Designing a nanobody against an OmpR/PhoB-type domain

The target is a bacterial protein containing an OmpR/PhoB-type domain. The site combines helices, strands and their connecting loops, and the binder is a 119-residue nanobody. All structures are computed, and every verdict on binding comes from a prediction, never a measurement.

Target sequence: MKRVNFVSLDFLTLQWFCNTLQTQHPQTQAAKELYDALEALYAGKSDSLMLELGEAIPEAASTSLVCGNLLIDSKSRRVIRDGAEIQLTPKEFDILYFLARNRGEVFTKEQIYQAVWAEEYYTADSNIMAFIRKLRKKIEPNPDAPEYILTIWGIGYKFNDKLRQSEI

Starting nanobody: EVQLQESGGGLVQAGGSLRLSCAASGRTDSILLVGWFRQAPGKEREFVAEIAWAGDVTYYADSVKGRFTISRDNAKNTVYLQMNSLKPEDTAVYYCAALDKDNEDTIYWGQGTQVTVSS

Backbone model:
């Protein structure tokens, strides 16, 4: 049995949806259809919209983290800053995602190594400091003044928890 | 190589204030962070506060948050620690330290300055 909720949109809320989706939506067929349907409501070409969650398991369906100007997509393993994709090695992505999903928590070099390496292989290069430096050069607007991956002196690293954050 | 010189320590009554200074010289363009640590008698050295050498990022130990403020004057290559609402448990030797931006295992330490808070 399907449960249905009825929501009456006002014009200002509908306008807000259209404006927001025009600039920030996934590049999927469902997102395009949703945007087109909302535009039809806004233009007066339709009077109502029915939303139903499909059963598809989208290949790109994912939990995405938005942290400041970074978008980190765990399913596609992509990182986007200001609309431009940043190419990371597999271990660079794993470190970044580990820190970002646990933002605000401080991790030692050993904790990061154990979270990213210990289950898969023993022979990997374990120089966490070198990986952090490479990450900063790729994702920080100024690698000499990091704002995403912070050093907590004497302890380790954390992802900055004072940035604007959301999940999609 | 980076050299650090602390100043501004001394004796102060509980509830009082002091401002510590840390003047950096040498290869200051290699600095990522400057921080303050303290060591009370019979205790291990503990982190107090840090500031990025460039930019506005700061971080504080919970024990001093809201009472201490770290700041930087780039023209003087100097980092300050403003200590307000001082308590006897803040009594310690305070050390300035700088972290190298290319090798975070490389730490430059100052000589330390004594802060004594009397009740």
């Amino acid at each position: 049995m399907k449960r249905v909720n009825f929501v009456s949109l006002d014009f200002l809320t509908l306008q807000w949806f259209c404006n927001t989706l025009q600039t920030q939506h996934p590049q999927t067929q469902a997102a395009k259809e949703l945007y087109d349907a909302l535009e039809a409501l806004y233009a007066g070409k339709s009077d109502s919209l029915m939303l139903e969650l499909g059963e598809a398991i989208p290949e790109a369906a994912s939990t995405s983290l938005v942290c400041g100007n970074l978008l980190i997509d765990s399913k596609s393993r992509r990182v986007i800053r200001d609309g431009a994709e940043i190419q990371l090695t597999p271990k660079e992505f794993d470190i970044l995602y580990f820190l970002a999903r646990n933002r605000g928590e401080v991790f030692t070099k050993e904790q990061i190594y154990q979270a990213v390496w210990a289950e898969e292989y023993y022979t990997a290069d374990s120089n966490i400091m070198a990986f952090i430096r490479k990450l900063r050069k790729k994702i920080e607007p100024n690698p000499d003044a990091p704002e995403y991956i912070l050093t907590i002196w004497g302890i380790g690293y954390k992802f900055n928890d004072k940035l604007r954050q959301s999940e999609i | 190589e980076v050299q650090l010189q602390e100043s501004g320590g001394g004796l102060v009554q509980a509830g009082g204030s002091l401002r510590l200074s840390c003047a950096a010289s040498g290869r200051t363009d290699s600095i990522l962070l400057v921080g303050w640590f303290r060591q009370a008698p019979g205790k291990e050295r503990e982190f107090v506060a840090e500031i990025a050498w460039a930019g506005d990022v700061t971080y504080y130990a919970d024990s001093v948050k809201g009472r201490f403020t770290i700041s930087r004057d780039n023209a003087k290559n100097t980092v300050y620690l403003q200590m307000n609402s001082l308590k006897p448990e803040d009594t310690a030797v305070y050390y300035c330290a700088a972290l190298d931006k290319d090798n975070e295992d490389t730490i430059y330490w100052g000589q330390g300055t004594q802060v004594t808070v009397s009740s």

Numbering is sequential along each chain and follows no antibody scheme. Residues belong to the nanobody unless marked as the target's. Each mutant is made from and compared with the working design, the best so far, which at first is the starting nanobody.

1. Problem: G35 in CDR1 grazes target W153, and A54 in CDR2 grazes target D144 and A145. Do G35->Y and A54->V together tend to improve or spoil predicted binding? Solution: They tend to spoil it, and both are dropped. The mutant cannot be placed reliably on the target. Both replacements add bulk, so crowding is plausible, but their effects cannot be separated.

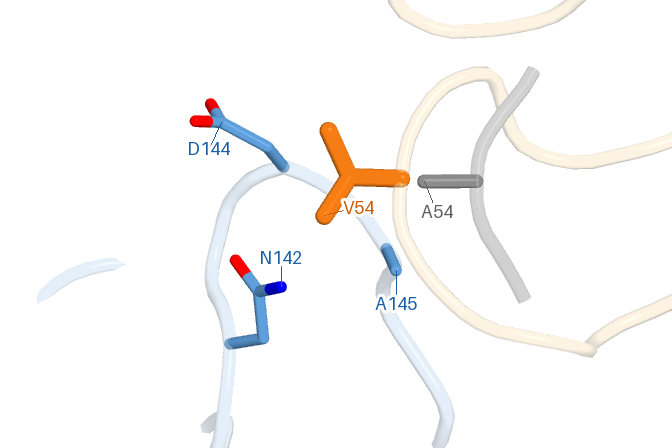
A54->V beside target N142, D144 and A145, with the old side chain gray, the new one orange and the target's residues blue. Dashes in these pictures mark polar contacts in a single prediction; the discussion ignores those that don't recur across predictions.

2. Problem: D105 in CDR3 forms a salt bridge with target K109. Is the interaction likely to be reinforced by D105->W? Solution: Yes, greatly reinforced in the prediction, and this mutant becomes the working design. W105 lies against target K109, M129, G156 and Y157, while several contacts elsewhere shift. Covering this largely nonpolar patch with a broad ring probably repays the lost charge pair.

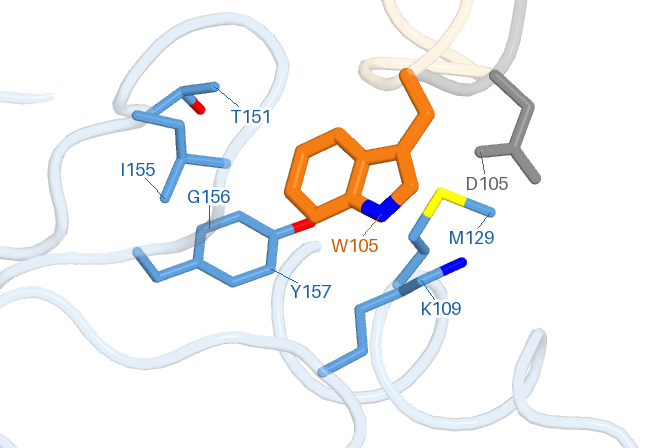
D105->W among target K109, M129, G156 and Y157.

3. Problem: In CDR3, N103 brushes target M129 and I107 rests against target W153. Is the mutant with N103->E and I107->V predicted to be better, worse or the same? Solution: Far worse, so neither is kept. E103 still brushes target M129, and V107 still meets target W153. A shorter side chain or an added charge could be costly, but the contacts reveal no clear cause.

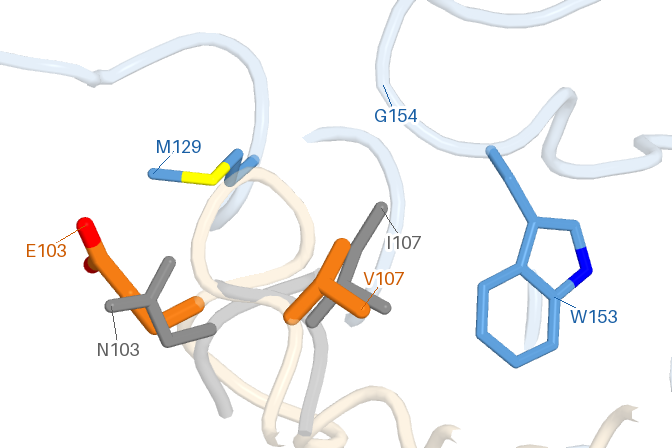
N103->E and I107->V with target M129, W153 and G154.

4. Problem: I107 sits against the ring of target W153. Is any binding benefit expected from I107->D? Solution: None. It is a large predicted liability and is discarded. No dependable bound arrangement emerges. Aspartate probably removes useful hydrophobic contact and puts a charge where water has limited access.

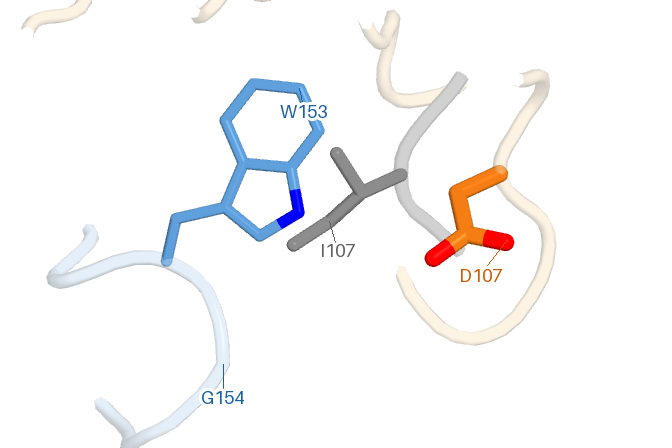
I107->D near target W153 and G154.

5. Problem: E104 in CDR3 makes a salt bridge with target R136 and both touches and hydrogen bonds to target T151. Is the nanobody predicted to bind better with E104->A? Solution: No, far worse, and E104 stays. A104 makes a backbone hydrogen bond with target G154, but the glutamate's contacts vanish and W105 loses target G156. The carboxylate appears to be an anchor that a methyl group cannot replace.

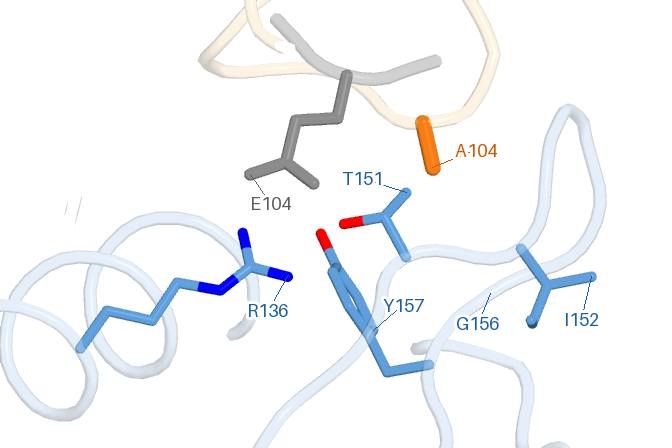
E104->A with target R136, T151 and Y157.

6. Problem: L32 in CDR1 leans on target D144. If L32->F is made, does predicted binding suffer? Solution: No, it holds steady, and the working design is unchanged. F32 reaches target P146 as well as D144. That gain may be offset by losses elsewhere, including the salt bridge from K101 to target D144 and the hydrogen bond from Y59 to target N160.

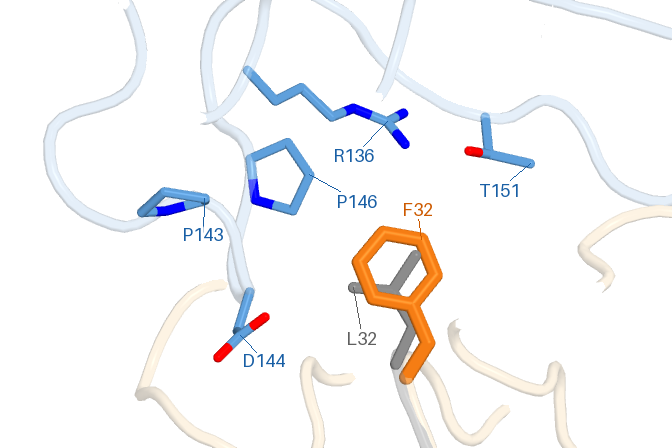
L32->F beside target D144 and P146.

7. Problem: In CDR1, L33 presses against target W153, which G35 only skims. Do L33->G and G35->L tend to improve or spoil predicted binding? Solution: They spoil it badly and are dropped. The mutant's position on the target is uncertain. Moving the leucine may leave a hollow at 33, crowd 35, or both.

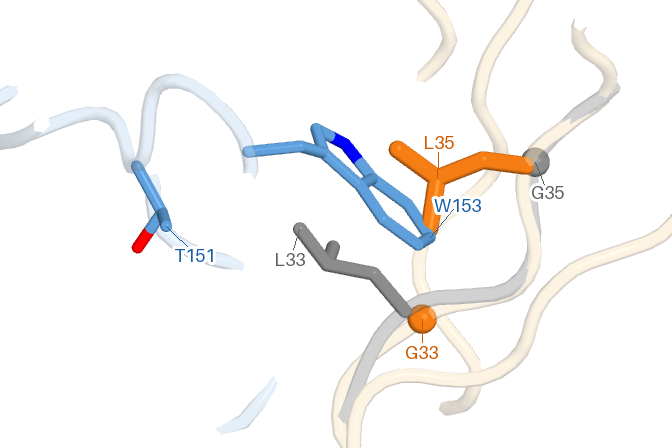
L33->G and G35->L, overlaid on the earlier design's pose, with target T151 and W153.

8. Problem: L32 contacts target D144, while D102 in CDR3 has only slight contact with target R133. Is the interaction likely to be reinforced by L32->F with D102->E? Solution: No, it is likely left about as is, and the pair is not adopted. F32 again adds target P146, with the same losses as before, and E102 only grazes target R133. Keeping the negative charge at 102 probably disturbs little.

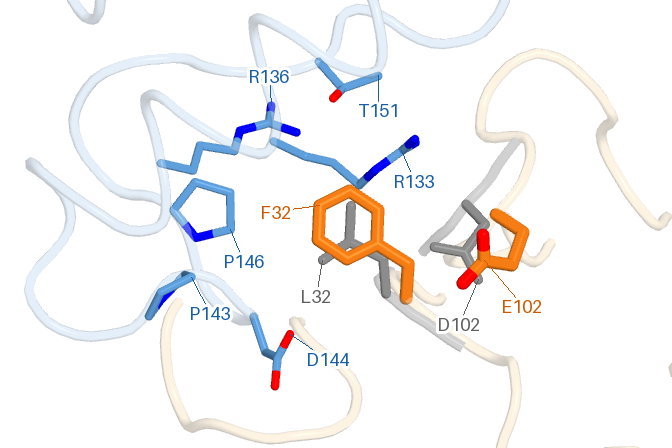
L32->F and D102->E with target R133, D144 and P146.

9. Problem: G55 in CDR2 lightly touches target A145. Is the G55->P mutant predicted to be better, worse or the same? Solution: Far worse, so glycine remains. No trustworthy complex is obtained. Glycine allows backbone angles that proline forbids, so the replacement may distort the CDR2 turn.

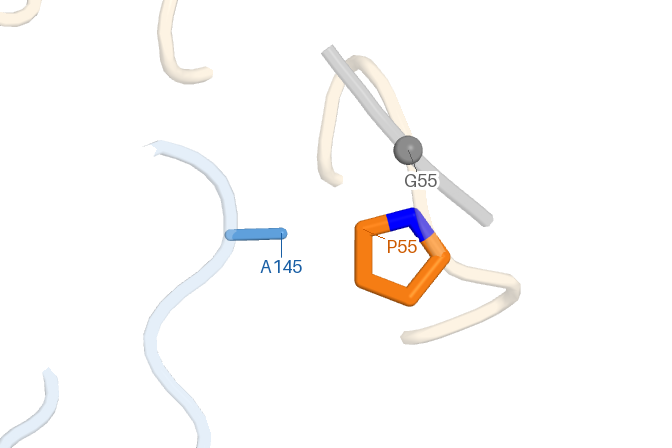
G55->P next to target A145.

10. Problem: D102 just reaches target R133. Is any binding benefit expected from D102->E alone? Solution: No real benefit or harm is predicted, and D102 stays. E102 forms a salt bridge and a backbone hydrogen bond with target R133. The bridge is absent in mutant 8, so it may be too loosely held to add much.

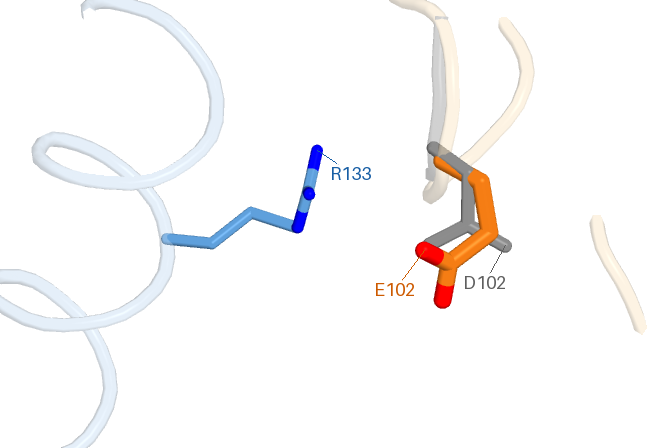
D102->E next to target R133.

11. Problem: D102 again offers its slight contact with target R133. Is the nanobody predicted to bind better with D102->K? Solution: No, worse, and the replacement is dropped. K102 also just skirts target R133. Since aspartate and glutamate fare alike, a positive charge near the arginine is the likely trouble.

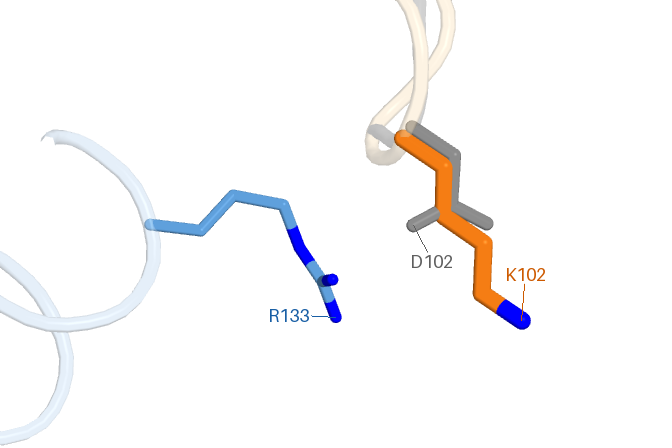
D102->K next to target R133.

12. Problem: G35 lies at the fringe of target W153. If G35->T is made alone, does predicted binding suffer? Solution: Yes, severely, and G35 is retained. The mutant has no convincing placement on the target. All three mutants with a side chain here fare poorly, and this one isolates the position, suggesting that glycine leaves needed room for the target's tryptophan.

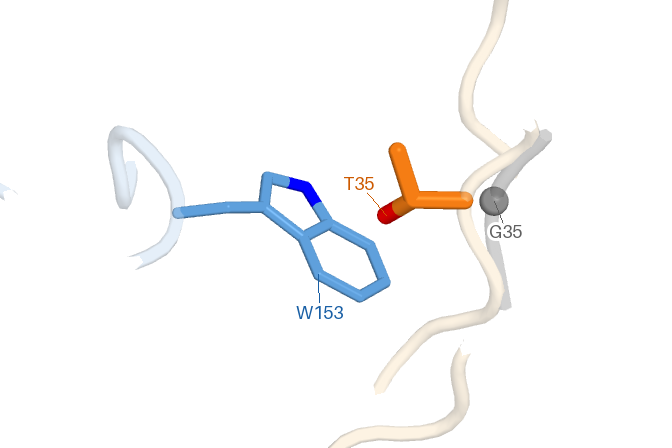
G35->T, overlaid on the earlier design's pose, with target W153.

13. Problem: L32 touches target D144, and T106 in CDR3 has no consistent contact with the target. Do L32->F and T106->I tend to improve or spoil predicted binding? Solution: They tend to improve it, and both enter the working design. F32 meets target R136, D144 and P146. N103 settles against target M129, and E104 against target Y157. I106 still has no lasting target contact. Because L32->F alone is neutral, I106 may help indirectly, perhaps by shaping CDR3, but it is never tested without F32.

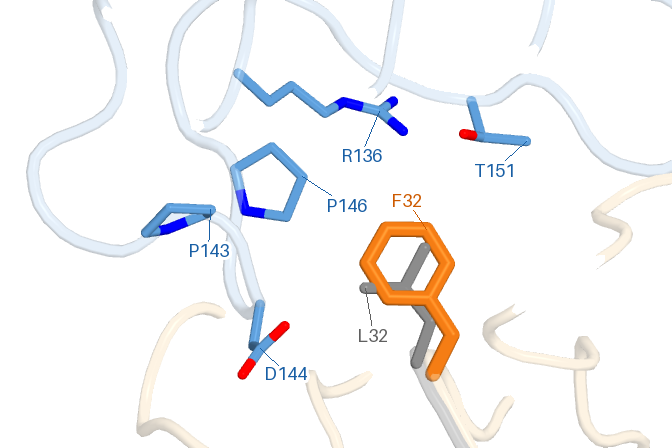
L32->F among target R136, D144 and P146.

14. Problem: L99 in CDR3 lies against target T151 and W153. Is the interaction likely to be reinforced by L99->V? Solution: No, it is likely left about as is, and L99 stays. V99 loses target T151 but keeps W153, which E50 now also rests against. Preserving nonpolar contact with the tryptophan may be enough.

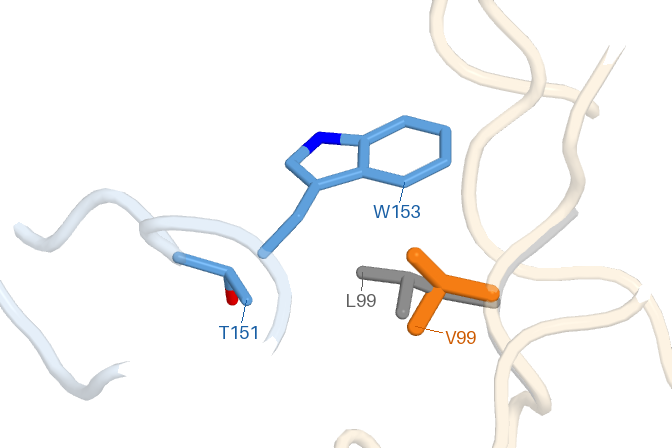
L99->V with target T151 and W153.

15. Problem: F32 contacts target R136, D144 and P146. E104 touches target M129 and Y157, pairs with target R136 and hydrogen bonds to target T151. Is the mutant with F32->L and E104->Q predicted to be better, worse or the same? Solution: Far worse, and neither is kept. Its bound geometry is unreliable. Glutamine cannot form the salt bridge, and the result with alanine makes 104 the likelier cause, though the two replacements are not separated.

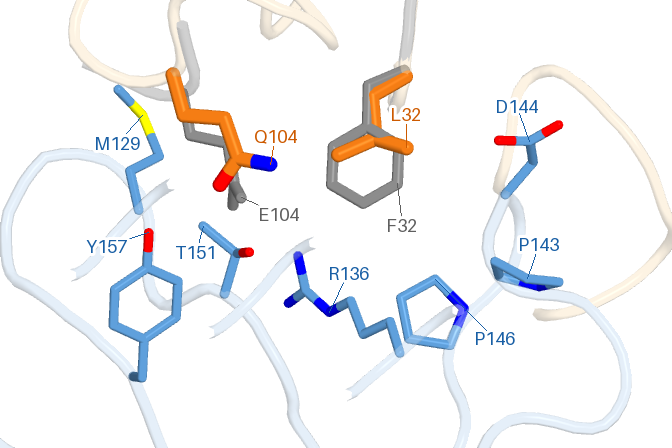
F32->L and E104->Q, overlaid on the earlier design's pose, with target R136, P146, T151 and Y157.

16. Problem: N103 now rests on target M129. Is any binding benefit expected from N103->T? Solution: No benefit and no harm are predicted, so N103 remains. T103 only brushes the methionine, while E104 loses contact with target Y157 and W105 with target I155. K65 also moves away from the like charge of target K162, which may compensate.

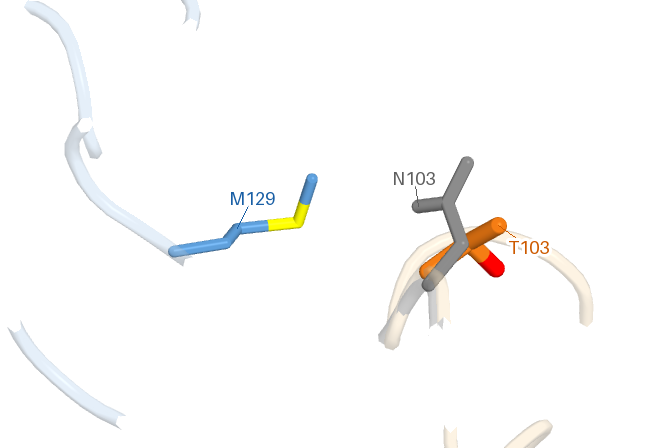
N103->T beside target M129.

The best design overall is mutant 13, carrying L32->F, D105->W and T106->I. It is predicted to bind far better than the starting nanobody, and its modelled interface is moderately confident.

Final nanobody: EVQLQESGGGLVQAGGSLRLSCAASGRTDSIFLVGWFRQAPGKEREFVAEIAWAGDVTYYADSVKGRFTISRDNAKNTVYLQMNSLKPEDTAVYYCAALDKDNEWIIYWGQGTQVTVSS

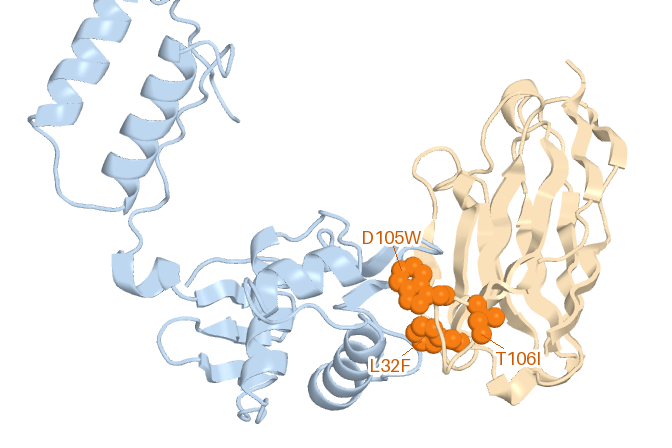
The whole final complex, with the target pale blue, the nanobody pale orange and side chains that differ from the start as orange spheres.

The predictions favor a hydrophobic cradle for target W153, built from L33, F37, A97, L99 and I107, with glycine at 35 apparently leaving room. Valine is tolerated at 99. They also favor tryptophan at 105, covering target K109, M129 and G154 to G156, next to a glutamate at 104 that engages target R136 and T151. F32 paired with I106 gives a further predicted gain. Position 102 accepts either acidic residue near target R133, and 103 accepts asparagine or threonine. The changes to avoid, by these predictions, are added bulk at 35, proline at 55, lysine at 102, loss of the carboxylate at 104 and aspartate at 107.